Client: The target is a DUF982 domain-containing protein from Rhizobiaceae, possibly a single domain of it: MKAAEWSKVVWLEIGDGNPTRIRVSNSRQAAECLLERWSRKNNRAYKHAVMGCSRALKGLISDEIARIFLVEAAKQANYSFTVTKNENSVSKLEAEIAAITDQLLAAERAQISAH

The starting binder is this nanobody, numbered sequentially along its chain: QVQLQESGGGLVQPGGSLRLSCAASGSISSDNIMGWYRQTPGNQRELVATIFDGGITEYADSLKGRFTISRENAENTVYLQMNSLKPEDTAIYYCKYLDLGGDFYEDEYWGQGTQVTVSS

A model of the two together, with the target as the first chain:
């Protein structure tokens, strides 16, 4: 299933002494990070993040919940992180306006063609 | 495996309040998300609120401040407090249970729905 962009980006710093900064902006990237980069995996916060990302990728929970679980797992692992606005995401309202606009244009076109 | 029983719907005047309940029974996993969705005819179900058993919540943006979700883990019951109700809140409200543990035949379960009607 295609991963949707989160409304916010999580920037993680993972690694002792020379941490790597990792950009996570969707549930697929979060799942990959949890599986490939995480050092502390034997705890509930980690388990919830992995399962949350899995459920979000199936479309069963919102991607925003998966992001929250990732942040909680980062706190439990004592990783530094920041959260910023994702300029690549589209708000629900903006998407609804675009859909309504498309419907109105199609209806106008149909009226013209019916004459 | 999981059965959901919704209650608390009904008819209410604009500005009024209702409290919905959803009790989960049967085989209950220790890691789950419960919540409420609503649906009007001809439209897809939309999120109202969800709550994880650890207290993490999510609300539809338009409903923040008017609706509050809460959970009684000992009774496996979630509640939706709906205040300042408006006619546009009229819908069928569905309870949802999502298993996070992978223990069940299906990942998600839905209630039968309860009607909420806000009319002057």
């Amino acid at each position: 299933m295609k991963a949707a962009e989160w409304s916010k980006v999580v920037w993680l710093e993972i690694g002792d002494g020379n941490p790597t900064r990792i950009r996570v902006s969707n549930s697929r990237q979060a799942a990959e990070c949890l599986l490939e980069r995480w050092s502390r995996k034997n705890n509930r916060a980690y388990k919830h993040a992995v399962m949350g990302c899995s459920r979000a990728l199936k479309g069963l929970i919102s991607d925003e919940i998966a992001r929250i679980f990732l942040v909680e797992a980062a706190k439990q692992a004592n990783y530094s992180f920041t959260v910023t606005k994702n300029e690549n995401s589209v708000s629900k309202l903006e998407a609804e306006i675009a859909a309504i606009t498309d419907q109105l244009l199609a209806a106008e076109r149909a009226q013209i063609s019916a004459h | 495996q999981v059965q959901l029983q919704e209650s608390g719907g009904g008819l209410v005047q604009p500005g009024g309040s209702l409290r919905l309940s959803c009790a989960a029974s049967g085989s209950i996993s220790s890691d789950n998300i419960m919540g409420w969705y609503r649906q009007t005819p001809g439209n897809q179900r939309e999120l109202v609120a969800t709550i994880f058993d650890g207290g993490i919540t999510e609300y539809a943006d338009s409903l923040k401040g008017r609706f509050t979700i809460s959970r009684e883990n000992a009774e496996n019951t979630v509640y939706l407090q709906m205040n300042s109700l408006k006619p546009e809140d009229t819908a069928i409200y569905y309870c949802k249970y999502l298993d996070l543990g992978g223990d069940f035949y299906e990942d998600e379960y839905w209630g039968q729905g309860t009607q909420v009607t806000v009319s002057s």

Consultant: Every structure and every change in binding discussed here is a computational prediction that no measurement has confirmed.

Client: The first design is G101R+D107Y, in the binder's CDR3. G101 grazes the target's R55, while D107 forms salt bridges with its R55 and K58 and rests against L60. Does this make the nanobody bind better?

Consultant: No, it is predicted to bind far worse, and no reliable complex emerges. Removing an acid and adding an arginine beside a positive patch probably both hurt, though their effects can't be separated.

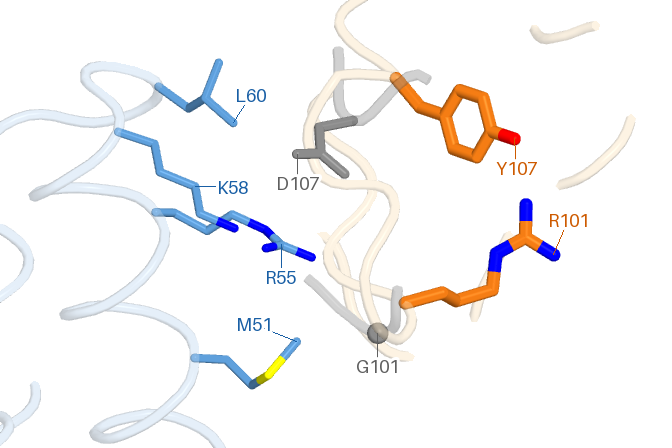
G101R+D107Y near target M51, R55, K58 and L60, with old side chains gray, new ones orange and target residues blue. These views use one predicted model apiece and draw its polar contacts as dashes; the text goes by what most predictions agree on, which may be fewer bonds.

Client: I56 in CDR2 lies against the target's I68 and F69. Does I56V confer improved recognition?

Consultant: No, predicted recognition worsens, and the binding pose becomes uncertain. Valine is just one carbon smaller, which suggests this hydrophobic patch needs the full reach of isoleucine.

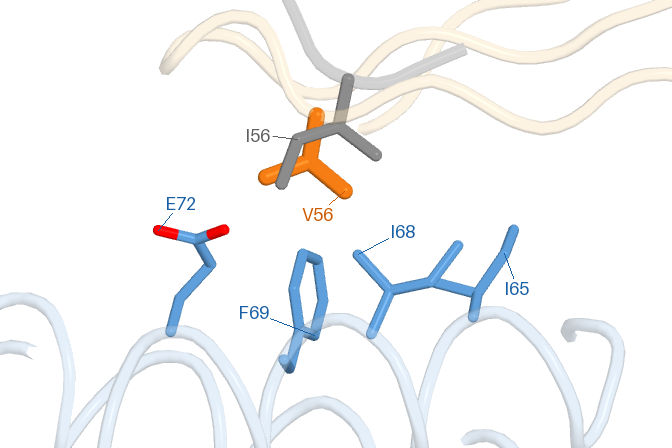
I56V beside target I65, I68, F69 and E72.

Client: Also in CDR2, F52 sits against the target's H48 and F69, and D53 brushes its R44. Does F52M+D53G strengthen binding?

Consultant: No, modelled binding gets much weaker, with no trustworthy pose. Methionine lacks a flat ring to set against those aromatic residues, and glycine may loosen the loop. Either could be responsible.

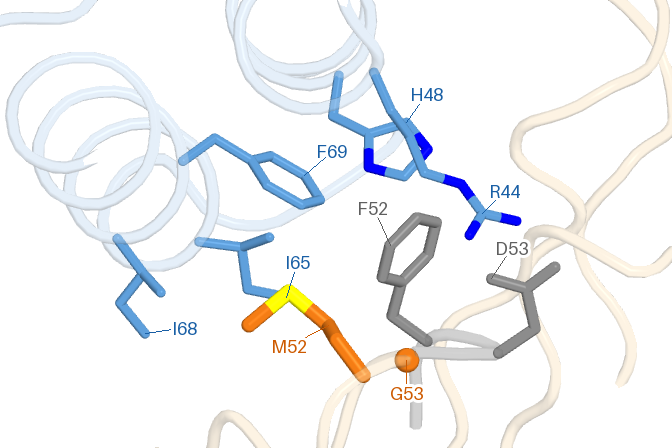
F52M+D53G with target R44, H48, I65, I68 and F69.

Client: E58 in CDR2 hydrogen-bonds to the target's S62 and touches I65. L100 in CDR3 only skims its M51, R55 and F69. Does E58D+L100M make for a better binder?

Consultant: Yes, predicted binding goes up, and this becomes the parent sequence. M100 now nestles against all of those residues. D58 keeps the S62 and I65 contacts, although it lies near the target's similarly charged E64, and the binder's L98 loses touch with I61. The longer, flexible methionine plausibly fills space that leucine left open, but neither mutation appears alone.

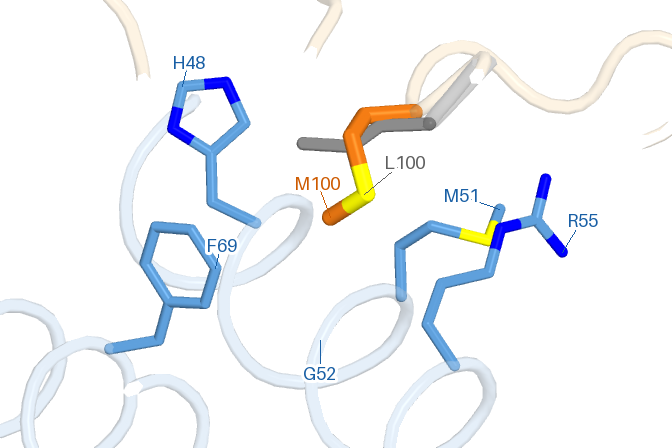
L100M among target H48, M51, G52, R55 and F69.

Client: F52 still meets the target's H48 and F69, and L98 in CDR3 leans on its R55 and L60. Does F52L+L98D improve recognition?

Consultant: No, computed recognition worsens sharply, and the nanobody finds no convincing position. An acid near R55 sounds attractive, but leucine probably serves to cover L60 and the arginine's hydrocarbon stem. Losing the ring at 52 may contribute too.

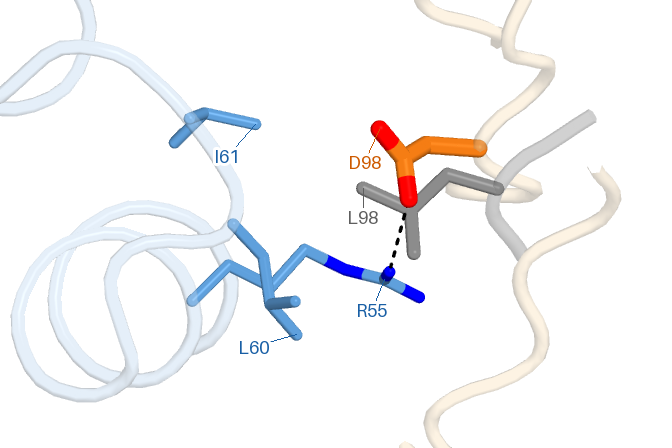
L98D near target R55, L60 and I61.

Client: Back to I56, on the target's I68 and F69. Does I56Y strengthen binding?

Consultant: No, binding is expected to get much weaker, and the complex can't be modelled with confidence. Since both the smaller valine and the larger tyrosine lose ground, the site seems to select for shape.

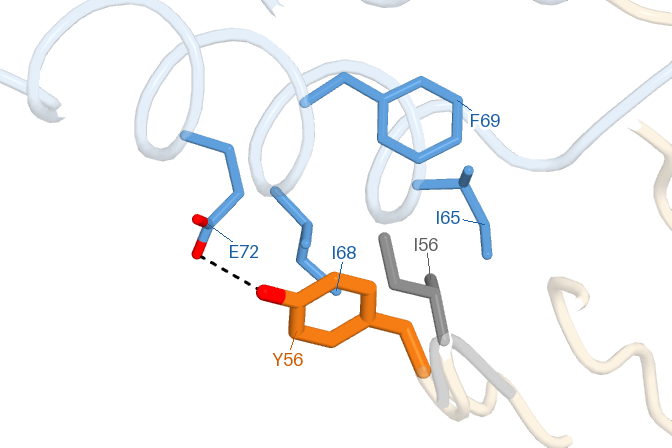
I56Y beside target I65, I68, F69 and E72.

Client: L98 covers the target's R55 and L60. In the parent sequence, its neighbor D99 holds R55 through a backbone hydrogen bond and a salt bridge. Does L98F+D99L make it bind better?

Consultant: No, it is predicted to bind far worse, without a dependable pose. Leucine at 99 cannot form the salt bridge, and a rigid ring at 98 may crowd the surface. The blame could lie with either.

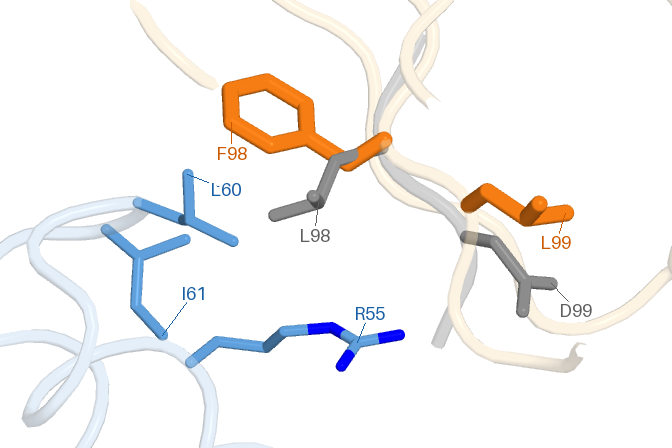
L98F+D99L overlaid on the parent pose, with target R55, L60 and I61.

Client: The binder's D58 hydrogen-bonds to the target's S62, touches I65 and sits close to the acidic E64. Does D58W confer improved recognition?

Consultant: No, predicted recognition deteriorates greatly, and no clear pose remains. Tryptophan removes the repulsion with E64, but it is probably too bulky for a spot that accommodates aspartate or glutamate.

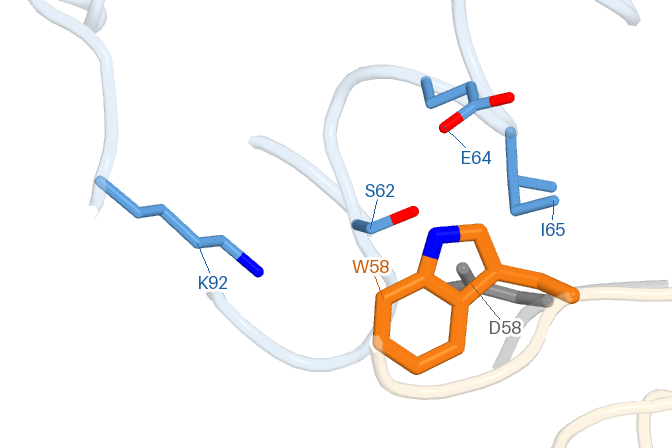
D58W overlaid on the parent pose, with target S62, E64, I65 and K92.

Client: What about I56Q+L98R? I56 contacts the target's I68 and F69, and L98 its R55 and L60. Does binding strengthen?

Consultant: No, computed binding gets far weaker, with no credible docking arrangement. Both mutations put polar groups into hydrophobic contacts, and R98 would also bring a positive charge up against R55. Each is a plausible cause.

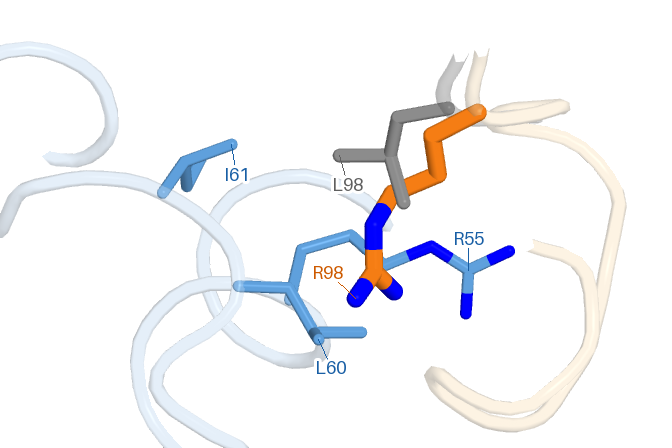
L98R overlaid on the parent pose, with target R55, L60 and I61.

Client: Does F52S, replacing the ring that lies on the target's H48 and F69, make it bind better?

Consultant: No, it is predicted to bind worse. S52 scarcely reaches F69 and loses H48. The binder's D53 picks up a salt bridge with the target's R44, but that apparently can't compensate for the missing aromatic contact.

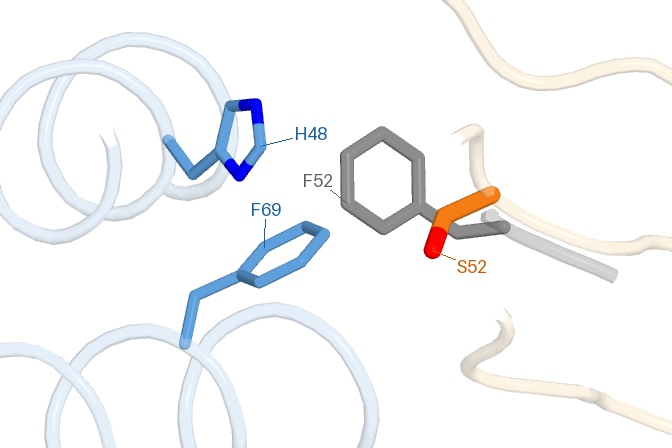
F52S facing target H48 and F69.

Client: And F52L alone, at that same contact with H48 and F69? Does recognition improve?

Consultant: No, modelled recognition worsens greatly, and the pose is unreliable. So this mutation could by itself account for the F52L+L98D result. Hydrophobicity seems insufficient without the ring, though the contacts don't explain why leucine fares worse than serine.

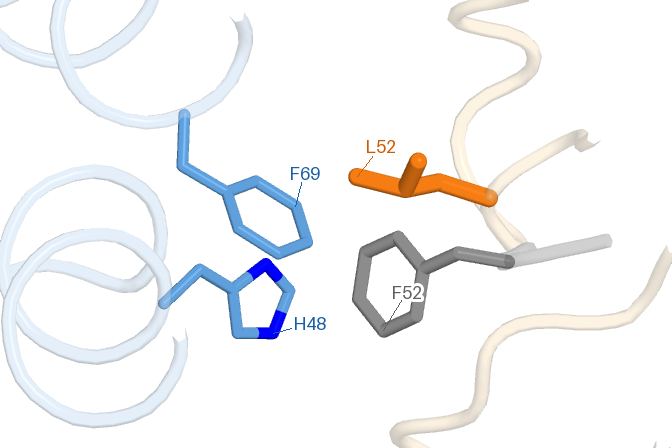
F52L facing target H48 and F69.

Client: In CDR3, K96 hydrogen-bonds to the backbone of the target's L60, and D99 grips R55 by both backbone and side chain. Does K96T+D99Y strengthen binding?

Consultant: No, predicted binding gets weaker. T96 makes no lasting contact, although the binder's framework residue Y37 takes over the bond to L60 and packs against it. Y99 keeps the backbone bond to R55 but loses the salt bridge, and I56 slips off the target's F69. The lost charge pairing may matter, but it isn't isolated here.

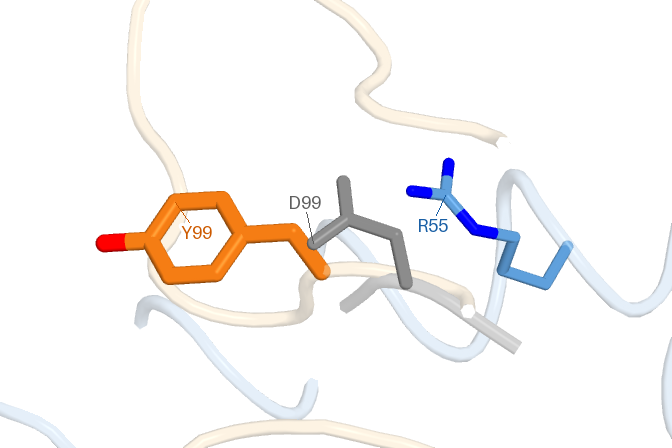
D99Y next to target R55.

Client: D103 in CDR3 has no persistent contact with the target. Does D103L make the nanobody bind better?

Consultant: Yes, predicted binding goes up, and D103L joins the parent sequence. L103 makes no persistent contact either, so the interface offers no direct explanation. An effect on the loop's shape or charge is possible.

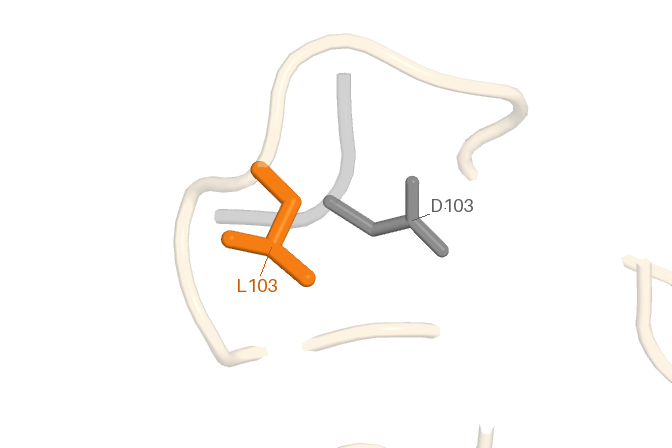
D103L, with no target residue close enough to be drawn.

Client: T57 in CDR2 lightly touches the target's I65. Does T57S confer improved recognition?

Consultant: No, computed recognition worsens. S57 still grazes I65, and the binder's I33 gains contact with I61. Over in CDR3, however, D99 loses its salt bridge to R55, and D107 lets go of K58 and L60. Threonine's branched side chain may steady the local backbone and hence the way the whole nanobody sits.

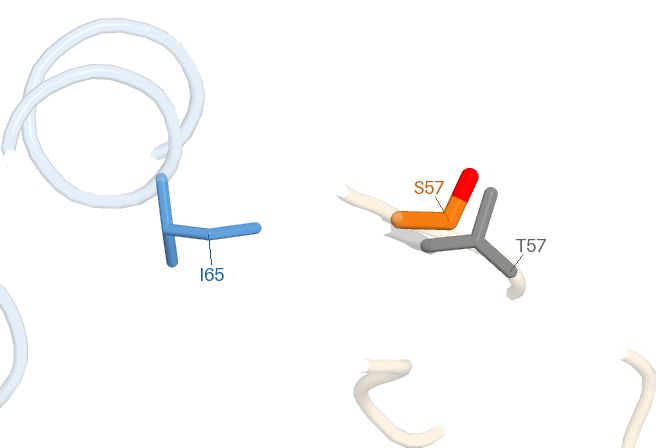
T57S beside target I65.

Client: D53 in CDR2 just brushes the target's R44, and E106 in CDR3 makes no stable contact. Does D53T+E106D strengthen binding?

Consultant: Yes, it is predicted to strengthen binding, and both mutations enter the parent sequence. T53 stays off the target, while D106 settles against R55, K58 and L60 and forms a salt bridge with K58. The binder's L103 now reaches M51. In exchange, D107 gives up its salt bridges to R55 and K58, and I33 leaves F69. The shorter acid probably lets CDR3 seat more closely, though T53 may share the credit.

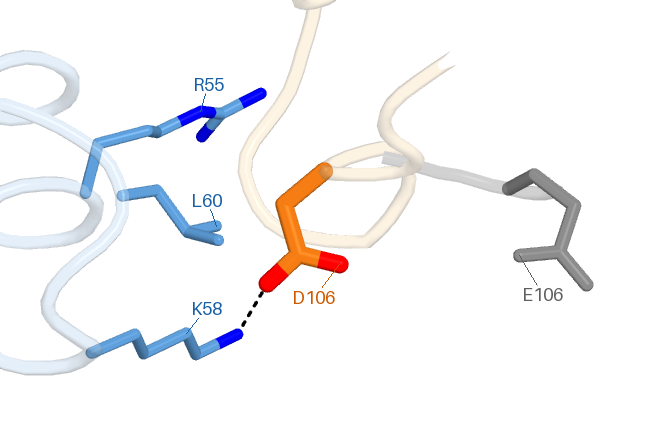
E106D with target R55, K58 and L60, the old binder overlaid on the new pose.

Client: I28 in CDR1 has no regular contact with the target. Does I28V make it bind better?

Consultant: No, predicted binding stays about the same, so the parent sequence keeps I28. V28 makes no regular contact either, and a small change away from the interface would be expected to matter little.

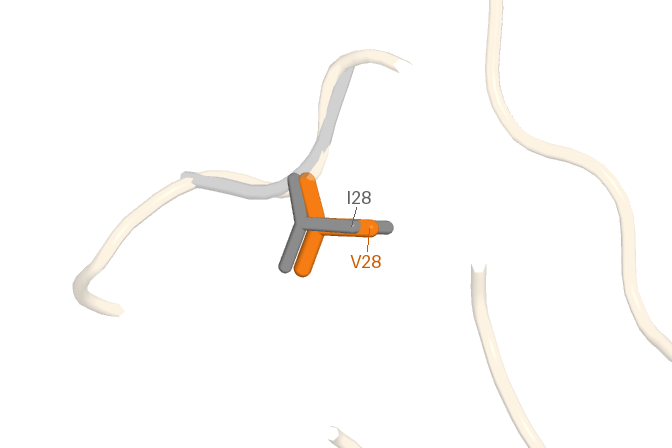
I28V, with no target residue close enough to be drawn.

Client: L98 still rests on the target's R55 and L60. Does L98M improve recognition?

Consultant: No, modelled recognition worsens greatly. M98 touches the same residues, so the contacts alone don't explain the drop. Leucine's branched, less flexible shape may fit more snugly. With no accompanying mutation, this design shows that position 98 is sensitive in its own right.

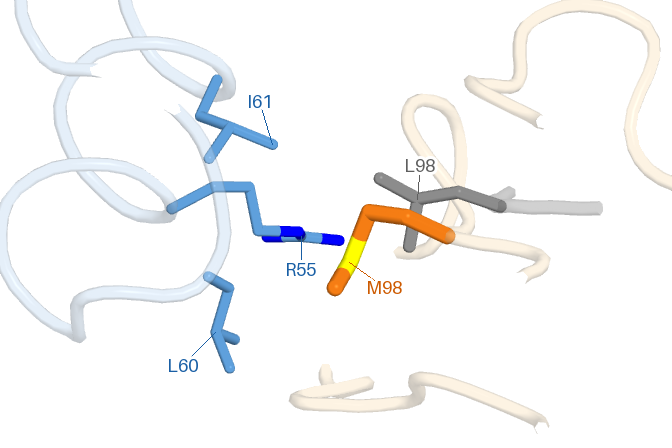
L98M near target R55, L60 and I61.

Client: Does F52V+L98E strengthen binding? F52 lies on the target's H48 and F69, and L98 on its R55 and L60.

Consultant: No, binding is expected to get much weaker, and no well-defined complex forms, so the parent sequence stands. Valine removes the ring and glutamate puts charge into a hydrophobic contact. Both positions have proved sensitive individually, so either could be the cause.

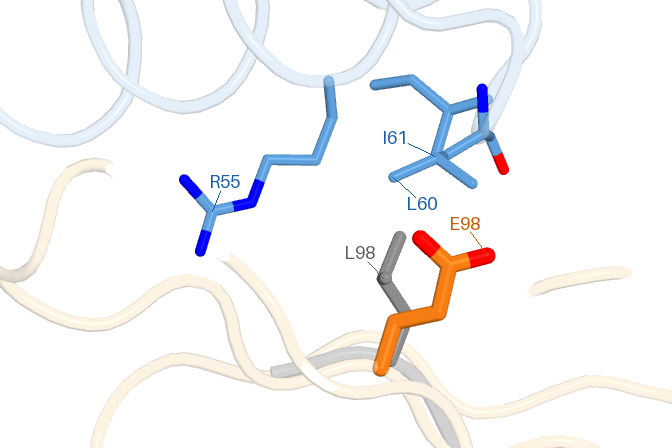
L98E overlaid on the parent pose, with target R55, L60 and I61.

Client: Which design comes out best overall?

Consultant: The one carrying D53T+E58D+L100M+D103L+E106D. It is predicted to bind far better than the starting nanobody, and its interface is modelled with confidence. Its sequence is: QVQLQESGGGLVQPGGSLRLSCAASGSISSDNIMGWYRQTPGNQRELVATIFTGGITDYADSLKGRFTISRENAENTVYLQMNSLKPEDTAIYYCKYLDMGGLFYDDEYWGQGTQVTVSS

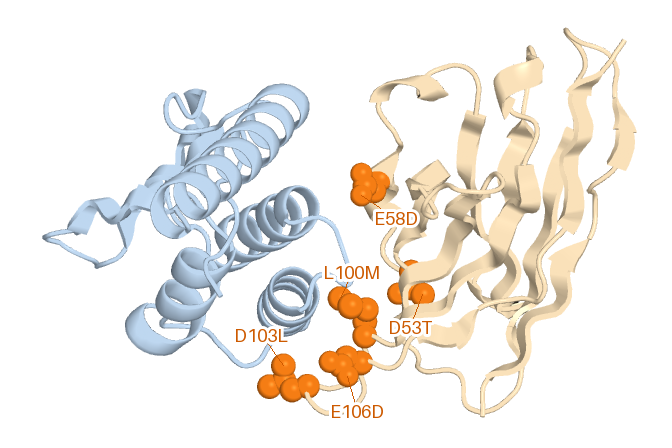
The whole final complex, with the target pale blue, the binder pale orange and side chains that differ from the start as orange spheres.

Client: So what does this target want from a binder?

Consultant: The predictions favor closely fitted hydrophobic side chains on its helices, with acids at the edges. In CDR2, that means aromatic F52 against the target's H48 and F69, and I56 against I65, I68 and F69. Keep T57, and a modest side chain such as D58 beside I65. In CDR1, D31 pairs with the target's R44 and hydrogen-bonds to H48, though it was never varied.

CDR3 wraps around the target's R55. The binder's L98 covers R55 and L60, M100 lies against M51, R55 and F69, and L103 reaches M51. The backbones of D99, G102 and Y105 hydrogen-bond to R55, and K96 bonds to the backbone of L60. The acids D99 and D106 pair with R55 and K58 respectively.

The predictions argue against replacing F52, I56 or L98, even with similar residues, and against a bulky ring at 58. Designs that strip acids from the R55 and K58 patch or add arginine near it also fare poorly, though always with paired mutations. The predicted gains come instead from designs that change loosely engaged positions and leave the well-fitted core intact.